The target was a tail fiber assembly protein from a lambdoid prophage of Enterobacteriaceae, or possibly one domain of it. Its binding site consisted of helical stretches and the loop between them, and the binder was an antibody Fv.

Target sequence: MPAVEAAEAQRQSLIDAAMASISLIQLKLQAGRKLTQAETTRLNAVLDYIDAVTATDTSTAPDVIWPELPEA

Starting design: VH: EVQLVQSGAEVKKPGASVKVSCKASGYNFRNYIIHWVRQAPGQGLEWIGGILPILDMIFYRRKFQGRVTMTADTSTSTVYMELSSLRSEDTAVYYCARGMNDELSPLEYWGQGTLVTVSS VL: DVQVTQSPSSLSASVGDRVTITCRSSQSLLDEDGNNALSWYLHKPGKAPQLLIYEASNRDSGVPDRFSGSGSGTDFTLTISSLQPEDFATYYCQQDLVSPLTFGQGTKVEIK

Computed backbone of the complex, before any changes:
């Protein structure tokens, strides 16, 4: 169980980092302002990454293969 | 294909609440804003608000703030809009709609509408 | 809030007519990319609204060529080049530059 617990902690860490990487986009969206095309593309890529990380099977720990966050 | 299927018509008395559901399919439910728009008899379209599930972002038009609650259930891909303290002027067809993009965007996909009638 | 106002409120026309509807915004709808955050919808009683035009001039998928949009900034136009029987409906413009999303009051196109 410790390897699975560590993998699930890693999942949350990856999601937290991805969210932080779009913090300014989130603030703009929460303020009710339309995003630029560049901001929309970045938001899309990060949300797709978060979904992929969320769906990753951690039962294979410690041999989990995580998706990579696309560069900005 | 993107589909939005809404719950059936409701008849309510003034002061009650109504909860309308919108079940989504054919796309990644968490990643798009579901908007709510209504049309009262003889009136135009009125935006109520929206919810973006993956970010827990909820938007309410000011006039509905305090009376409207929106929630999302990812396990069933369903959004709910609850309107409380109903008045006769809340009689309308309520639509859910999804934008083209995962942010503020044109409303490309629409549910079939749910008639809510508020009468004494 | 950004207000959008349509003109006329209603019009009567015959099949084959050219129809023009205008939408005026209380502020510029140009976004940071230089695109106009203005859409046009068709709405018939008992049916859901249908997106026709987005970003002022782009037709949504499956929308016939007779529908066209033009304009920039604060003034926009929807044109139906040759009205068909299925085009008798109410038309709405709508801005999505800022929340709250706002619709025009609608333009009812009726058979003459």
């Amino acid at each position: 169980m410790p390897a699975v617990e560590a993998a699930e902690a890693q999942r949350q860490s990856l999601i937290d980092a991805a969210m932080a990487s779009i913090s300014l986009i989130q603030l703009k969206l929460q303020a009710g302002r339309k995003l630029t095309q560049a901001e929309t593309t970045r938001l899309n890529a990060v949300l797709d990454y978060i979904d992929a990380v969320t769906a990753t099977d951690t039962s294979t720990a410690p041999d989990v293969i995580w998706p990579e966050l696309p560069e900005a | 294909e993107v589909q939005l299927v809404q719950s059936g018509a409701e008849v309510k008395k003034p002061g009650a609440s109504v909860k309308v559901s919108c079940k989504a399919s054919g796309y990644n439910f968490r990643n798009y804003i579901i908007h709510w728009v209504r049309q009262a008899p003889g009136q135009g379209l009125e935006w109520i608000g929206g919810i973006l599930p993956i970010l827990d972002m909820i938007f309410y038009r000011r006039k509905f703030q305090g009376r409207v609650t929106m929630t999302a259930d990812t396990s069933t891909s369903t959004v709910y809009m609850e309107l409380s303290s109903l008045r006769s002027e809340d009689t309308a067809v309520y639509y859910c709609a999804r934008g083209m993009n995962d942010e503020l965007s044109p409303l490309e996909y629409w549910g079939q509408g749910t008639l809510v009638t508020v009468s004494s | 809030d950004v207000q959008v106002t349509q003109s006329p409120s209603s019009l009567s026309a015959s099949v084959g007519d050219r129809v023009t509807i205008t939408c005026r915004s209380s502020q510029s709808l140009l976004d940071e990319d230089g695109n106009n955050a203005l859409s046009w919808y068709l709405h018939k009683p008992g049916k859901a609204p249908q997106l026709l035009i987005y970003e002022a001039s782009n037709r949504d998928s499956g929308v016939p060529d007779r529908f066209s949009g033009s304009g920039s900034g604060t003034d926009f136009t929807l044109t139906i080049s040759s009205l068909q029987p299925e085009d008798f409906a109410t038309y709405y413009c709508q801005q999505d530059l800022v929340s709250p999303l706002t619709f025009g009051q609608g333009t009812k196109v009726e058979i003459k």

Every structure and every effect on binding described here came from computation, and none was measured. Numbering is sequential along each chain and follows no antibody scheme. Binder residues are marked heavy or light; all others belong to the target.

At the start, heavy CDR-H1 faced Leu47 and Asp51, while CDR-H2 laid hydrophobic side chains across Met19, Gln26, Leu29, Gln30 and Leu47. CDR-H3 reached Thr40, Leu43 and Asn44, and shared the target loop, Gly32 to Thr36, with the light chain. Each round altered the best design so far, called the parent, and replacements were carried forward only when the variant ranked better.

Round 1 put aspartate in place of light Glu55 in CDR-L2 and proline in place of light Ser99 in CDR-L3. Predicted binding was greatly reduced. The aspartate gave up only a marginal contact with Lys34. The proline still touched Gly32 but lost serine's backbone hydrogen bond to it, and the backbone bond from light Leu97 to Lys34 also disappeared. Proline lacks an amide hydrogen and restricts the backbone, making it the likelier cause, although it was not tested alone.

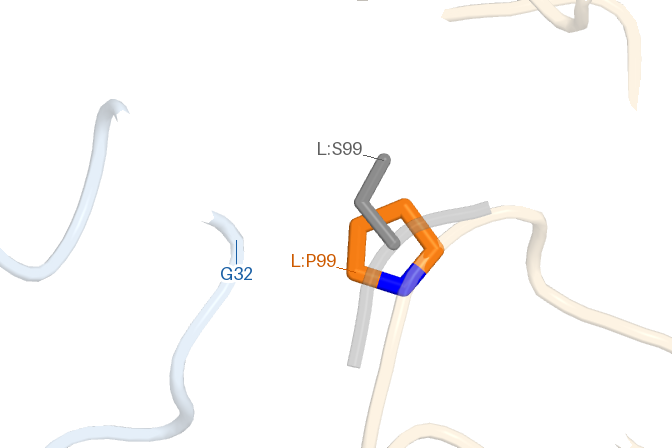
Proline in place of light Ser99 beside Gly32, with the old side chain gray, the new one orange and the target blue. The close-ups each come from a single predicted structure, whose polar contacts are dashed; only those that persist from model to model count as bonds in the text.

Round 2 tried threonine in place of heavy Glu103 in CDR-H3, and predicted binding was essentially unchanged. Glutamate had rested against Leu35 and hydrogen-bonded to its backbone. Threonine lost the bond but touched both Leu29 and Leu35, suggesting a roughly even exchange of polar for nonpolar contact.

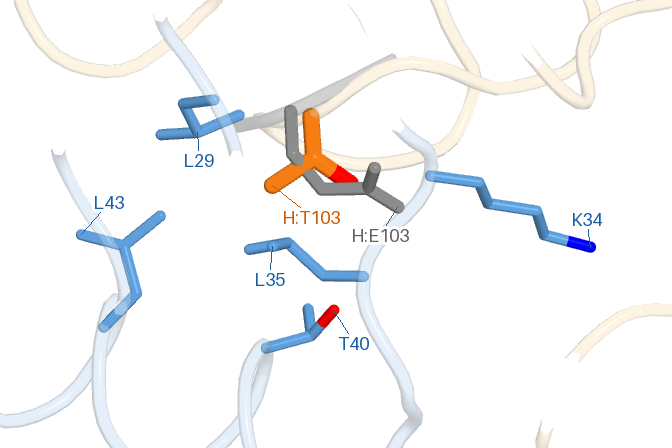
Threonine in place of heavy Glu103, with target Leu29, Lys34, Leu35, Thr40 and Leu43.

In round 3, leucine in place of light Ala37 in CDR-L1 accompanied glutamate in place of light Leu97 in CDR-L3. The pair ranked far worse. The glutamate kept the backbone bond to Lys34, and the leucine pressed against that lysine, which alanine had only grazed. Lys34 switched its salt bridge from light Asp31 to light Asp96, so crowding may have disturbed its position.

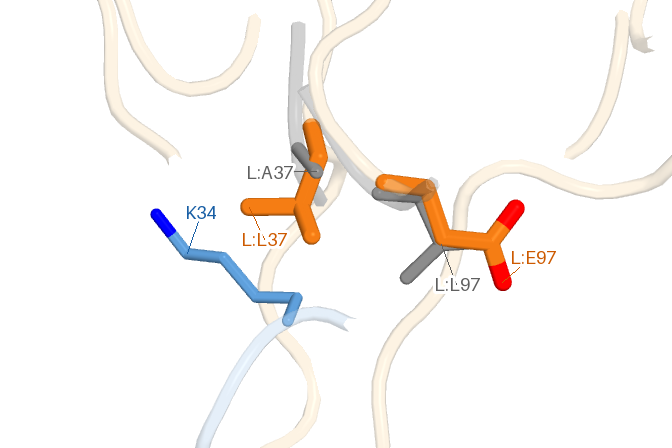
Glutamate in place of light Leu97 and leucine in place of light Ala37, around target Lys34.

Round 4 introduced aspartate in place of both heavy Leu52 in CDR-H2 and light Leu97, and came out far behind in the prediction. The heavy leucine had lightly brushed Leu29, and the light one had bonded to Lys34 through its backbone. The variant could not be placed reliably on the target, so its contacts offered no explanation.

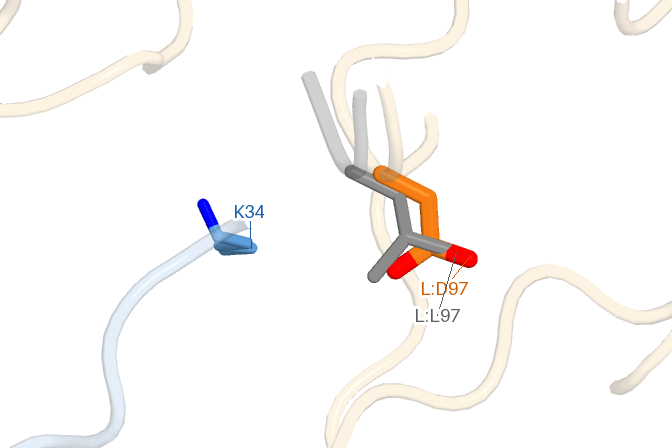
Aspartate in place of light Leu97, with target Lys34.

Round 5 combined arginine in place of heavy Asn31 in CDR-H1 with leucine in place of light Ser99. This variant outperformed the parent in silico, and both replacements were kept. Asparagine had touched Leu47 and hydrogen-bonded to Asp51. The longer, positively charged arginine retained the Leu47 contact, bonded to that residue's backbone and formed salt bridges with Asp48 and Asp51. The leucine preserved serine's contacts with Gly32, including the backbone bond. Matching the acidic patch was a plausible source of the gain, but the two effects were not separated.

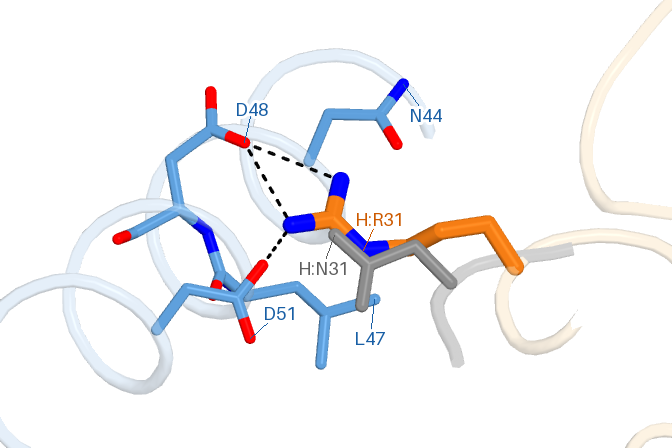
Arginine in place of heavy Asn31, with target Asn44, Leu47, Asp48 and Asp51.

Tyrosine in place of heavy Phe59 in CDR-H2 and histidine in place of light Asp33 in CDR-L1 made up round 6, which was computed to be strongly unfavorable. Tyrosine kept the ring's contacts with Leu29 and Gln30 and added a hydrogen bond to the Leu29 backbone. Histidine lay against Thr36 and Gln37 but lost aspartate's bond to the Gln37 backbone. Heavy Arg31 and heavy Glu103 also lost their bonds to the target backbone, and these losses may have outweighed the local gain.

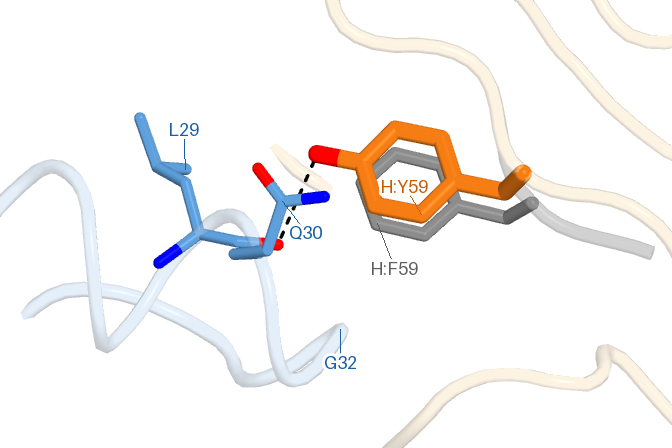
Tyrosine in place of heavy Phe59, with target Leu29, Gln30 and Gly32.

Round 7 put tyrosine in place of heavy Leu55 in CDR-H2 and glutamate in place of heavy Leu104 in CDR-H3. It ranked worse. Tyrosine touched Met19 and Gln26, as leucine had. Glutamate stayed against Lys34 but lost Arg33, and neighboring heavy Glu103 lost its bond to Leu35. Although the target loop was basic, the added acid formed no salt bridge there.

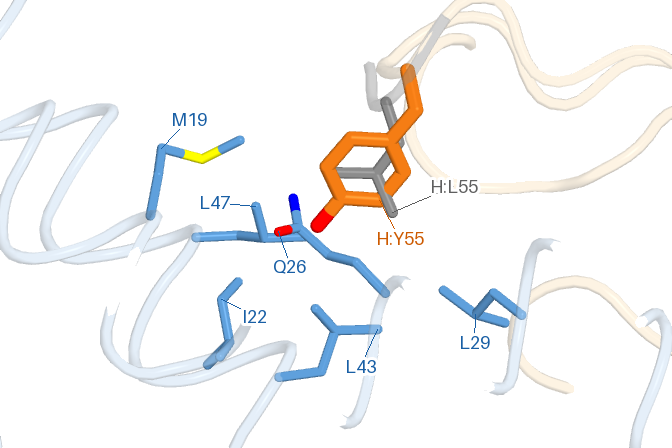
Tyrosine in place of heavy Leu55, with target Met19, Ile22, Gln26, Leu29, Leu43 and Leu47.

With asparagine in place of heavy Arg31 and phenylalanine in place of heavy Leu55, round 8 came out about level in the prediction. Asparagine still touched Leu47 but gave up arginine's salt bridges and backbone bond. Phenylalanine reached beyond Met19 and Gln26 to Ile22, Leu29 and Leu43. Its broader hydrophobic contact may have offset the lost charge pairing, and the parent was retained.

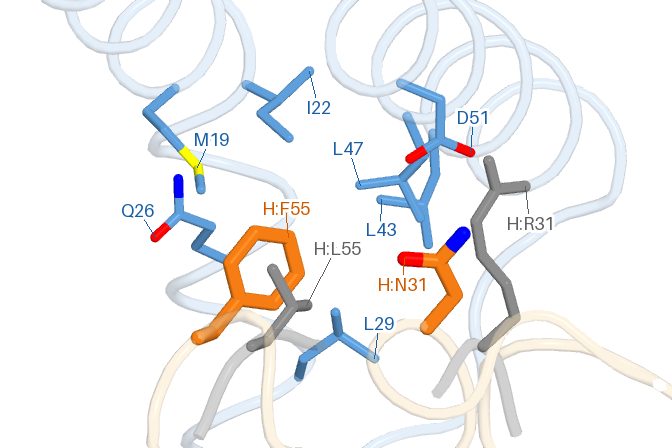
Phenylalanine in place of heavy Leu55 and asparagine in place of heavy Arg31, with target residues including Met19, Ile22, Leu43, Leu47 and Asp51.

Round 9 tested methionine in place of heavy Ile54 and serine in place of heavy Met57, both in CDR-H2, and underperformed in silico. The new methionine touched Leu47 as isoleucine had. Serine hydrogen-bonded to Gln30, whereas the long side chain it replaced had spanned Gln26, Leu29 and Gln30. A small polar group was probably a poor substitute for that coverage.

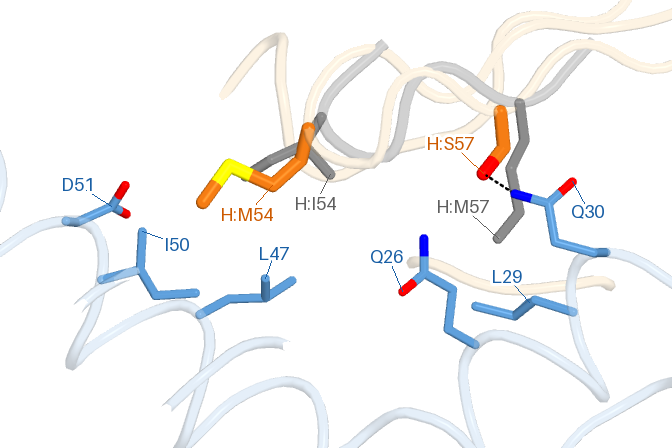
Serine in place of heavy Met57 and methionine in place of heavy Ile54, with target residues including Gln26, Leu29, Gln30 and Leu47.

Valine in place of heavy Leu104, the sole replacement in round 10, ranked about the same as the parent. The shorter side chain kept Arg33 and let go of Lys34, suggesting that touching the lysine from this position mattered little.

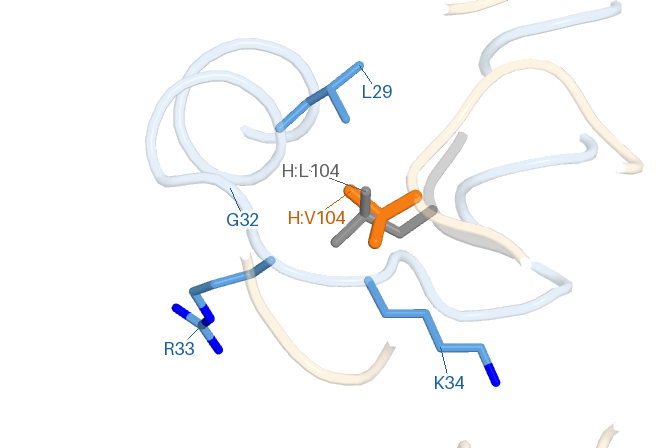
Valine in place of heavy Leu104, with target Leu29, Gly32, Arg33 and Lys34.

Round 11 paired histidine in place of light Asp33 with aspartate in place of light Ala37. Predicted binding was reduced. This time histidine kept the bond to the Gln37 backbone. The new aspartate formed a salt bridge with Lys34, as did light Asp96, but the lysine lost its bridge to light Asp31 and its backbone bond to light Leu97. New charge pairs seemed to come at the expense of the existing arrangement.

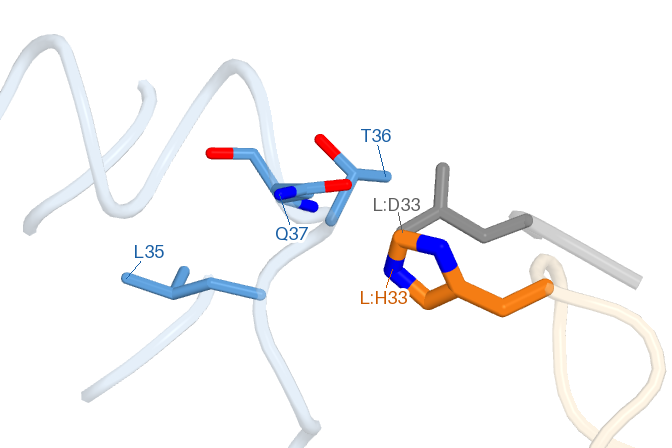
Histidine in place of light Asp33, with target Leu35, Thr36 and Gln37.

Round 12 used isoleucine in place of both heavy Arg31 and heavy Met57, and came out behind in the prediction. Heavy Ile31 touched Leu47 but could not pair with Asp48 or Asp51. Heavy Ile57, branched and shorter than methionine, kept Gln30 but missed Gln26 and Leu29. Either loss could have accounted for the result.

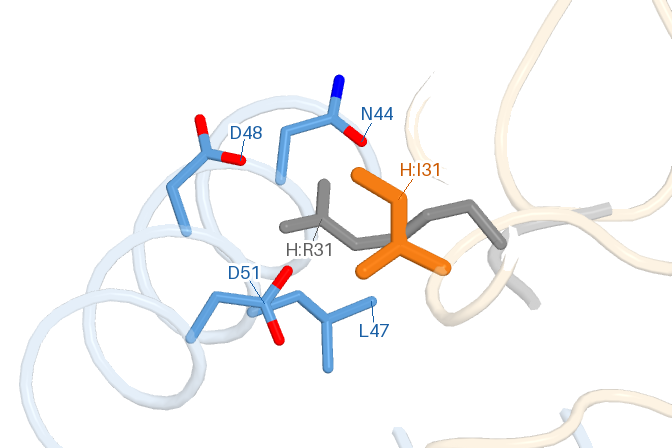
Isoleucine in place of heavy Arg31, with target Asn44, Leu47, Asp48 and Asp51.

In round 13, leucine in place of light Asp33 was computed to be unfavorable. Leucine resembles aspartate in shape and still touched Thr36, but its side chain could not accept a hydrogen bond from the Gln37 backbone. The bond from heavy Glu103 to Leu35 and the bridge from light Asp31 to Lys34 also went, suggesting that the aspartate helped to organize its surroundings.

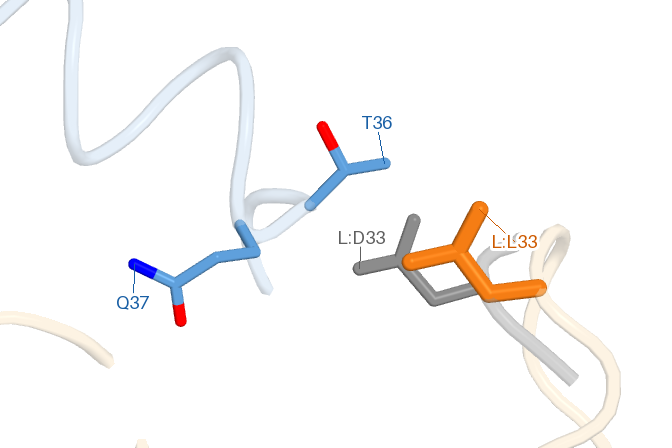
Leucine in place of light Asp33, with target Thr36 and Gln37.

Round 14 tried tyrosine in place of light Asp33, which ranked worse. The ring lay against Thr36 without bonding to Gln37, and Lys34 again traded light Asp31 for light Asp96. Contact with Thr36 alone appeared insufficient, whether the side chain was aliphatic or aromatic.

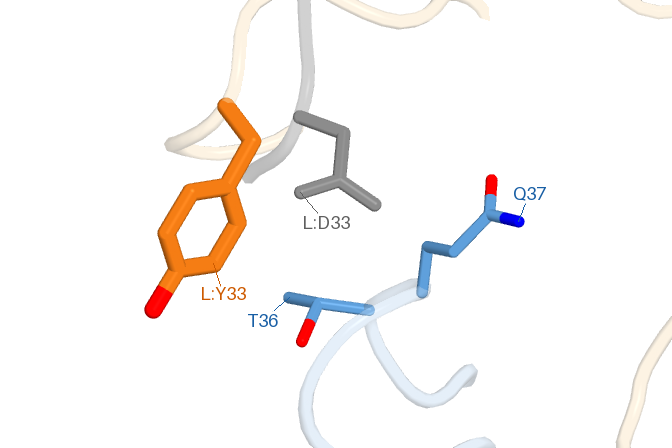
Tyrosine in place of light Asp33, with target Thr36 and Gln37.

Round 15 put valine in place of heavy Ile54. Predicted binding improved, and the variant became the parent. Both side chains rested against Leu47, so the contacts did not explain the gain. Valine, one carbon smaller, may simply have fitted more comfortably.

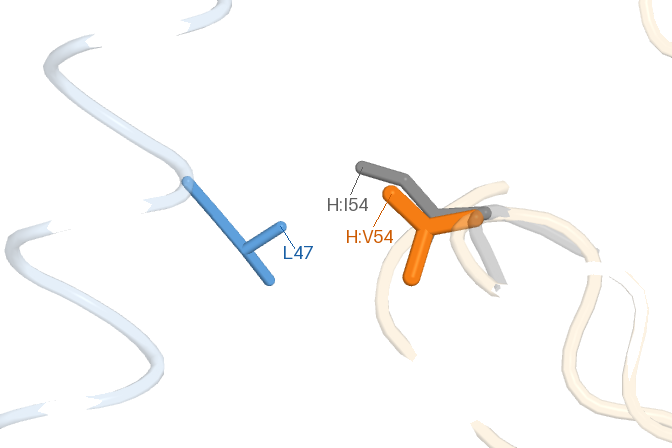
Valine in place of heavy Ile54, with target Leu47.

Round 16 brought tyrosine in place of heavy Arg30 in CDR-H1 and isoleucine in place of light Asp31 in CDR-L1. The pair was computed to be roughly neutral and was not kept. The arginine by then only grazed Asp51, and tyrosine found no lasting contact. Isoleucine touched Lys34 without aspartate's salt bridge, but heavy Glu103 gained a bridge to that lysine, perhaps compensating.

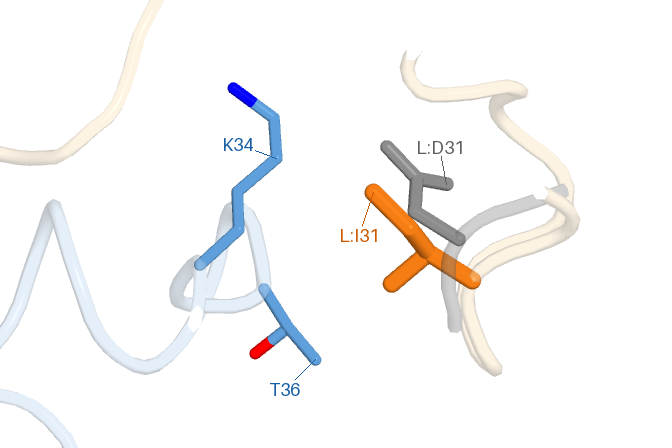
Isoleucine in place of light Asp31, with target Lys34 and Thr36.

Isoleucine in place of heavy Leu55 and aspartate in place of light Glu55 followed in round 17, and the variant underperformed in silico. Isoleucine, which branches closer to the backbone, kept Met19 but lost Gln26. The light-chain acid remained at the fringe of Lys34. The lost contact offered one explanation, though the same aspartate had appeared in round 1 and could not be excluded as a cause.

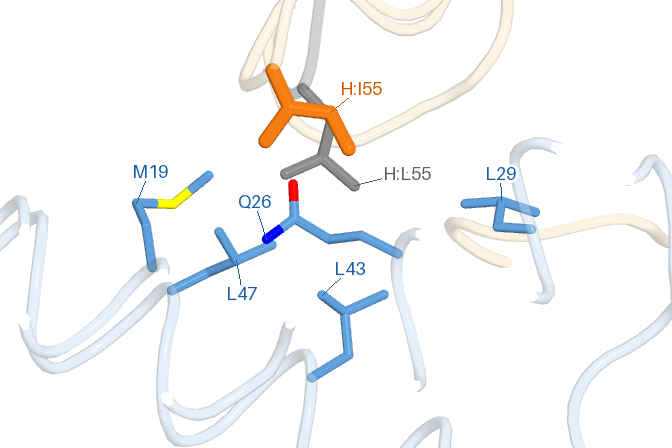
Isoleucine in place of heavy Leu55, with target Met19, Gln26, Leu29, Leu43 and Leu47.

Round 18 combined isoleucine in place of heavy Asp102 in CDR-H3 with asparagine in place of light Asp96 in CDR-L3. It came out ahead in the prediction, and both were kept. Isoleucine exchanged a hydrogen bond to Asn44 for hydrophobic contact with Leu43. Asparagine, like the aspartate before it, hardly reached Lys34, but heavy Glu103 now formed a salt bridge with that lysine, and heavy Leu104 reached Leu29. The gain could have come from better nonpolar contact, from removing an acid that competed for Lys34, or from both.

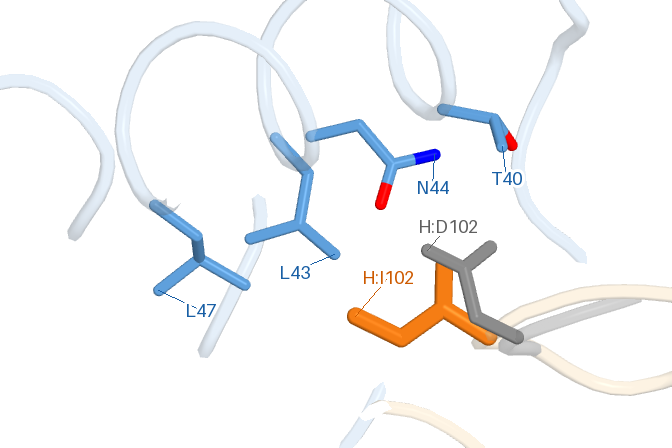
Isoleucine in place of heavy Asp102, with target Thr40, Leu43, Asn44 and Leu47.

That variant was the best overall, ranking far better than the start, with a confidently predicted interface. It carried heavy Arg31, heavy Val54, heavy Ile102, light Asn96 and light Leu99.

Final design: VH: EVQLVQSGAEVKKPGASVKVSCKASGYNFRRYIIHWVRQAPGQGLEWIGGILPVLDMIFYRRKFQGRVTMTADTSTSTVYMELSSLRSEDTAVYYCARGMNIELSPLEYWGQGTLVTVSS VL: DVQVTQSPSSLSASVGDRVTITCRSSQSLLDEDGNNALSWYLHKPGKAPQLLIYEASNRDSGVPDRFSGSGSGTDFTLTISSLQPEDFATYYCQQNLVLPLTFGQGTKVEIK

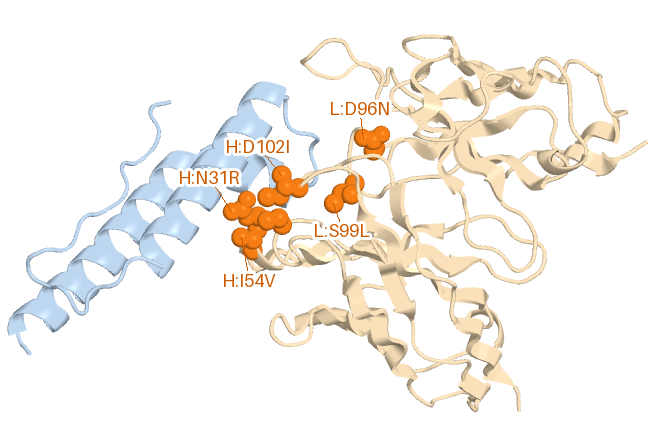
The whole final complex, with the target pale blue, the binder pale orange and the side chains that differ from the start as orange spheres.

Along the target's helices, the predictions favored a long, positive side chain at heavy 31, facing Asp48 and Asp51, beside a broad hydrophobic surface. That surface had a small valine at heavy 54 against Leu47, leucine or possibly phenylalanine at heavy 55 against Gln26, methionine at heavy 57 and phenylalanine at heavy 59 over Leu29 and Gln30, and isoleucine at heavy 102 against Leu43. Of these preferences, only the valine was isolated by a single replacement.

Around the target loop, the predictions favored hydrogen bonds to the backbone: aspartate at light 33 for Gln37, and the main chain of light 97 and light 99 for Lys34 and Gly32. Lys34 was best served by acids at light 31 or heavy 103, with a small residue at light 37 and a neutral one at light 96. Threonine was tolerated at heavy 103, and either leucine or valine at heavy 104. The clearest things to avoid were leucine and tyrosine at light 33. Paired replacements also argued, less firmly, against histidine there, proline at light 99, shorter side chains at heavy 57, bulk at light 37, and extra acids at light 37, light 97 or heavy 104.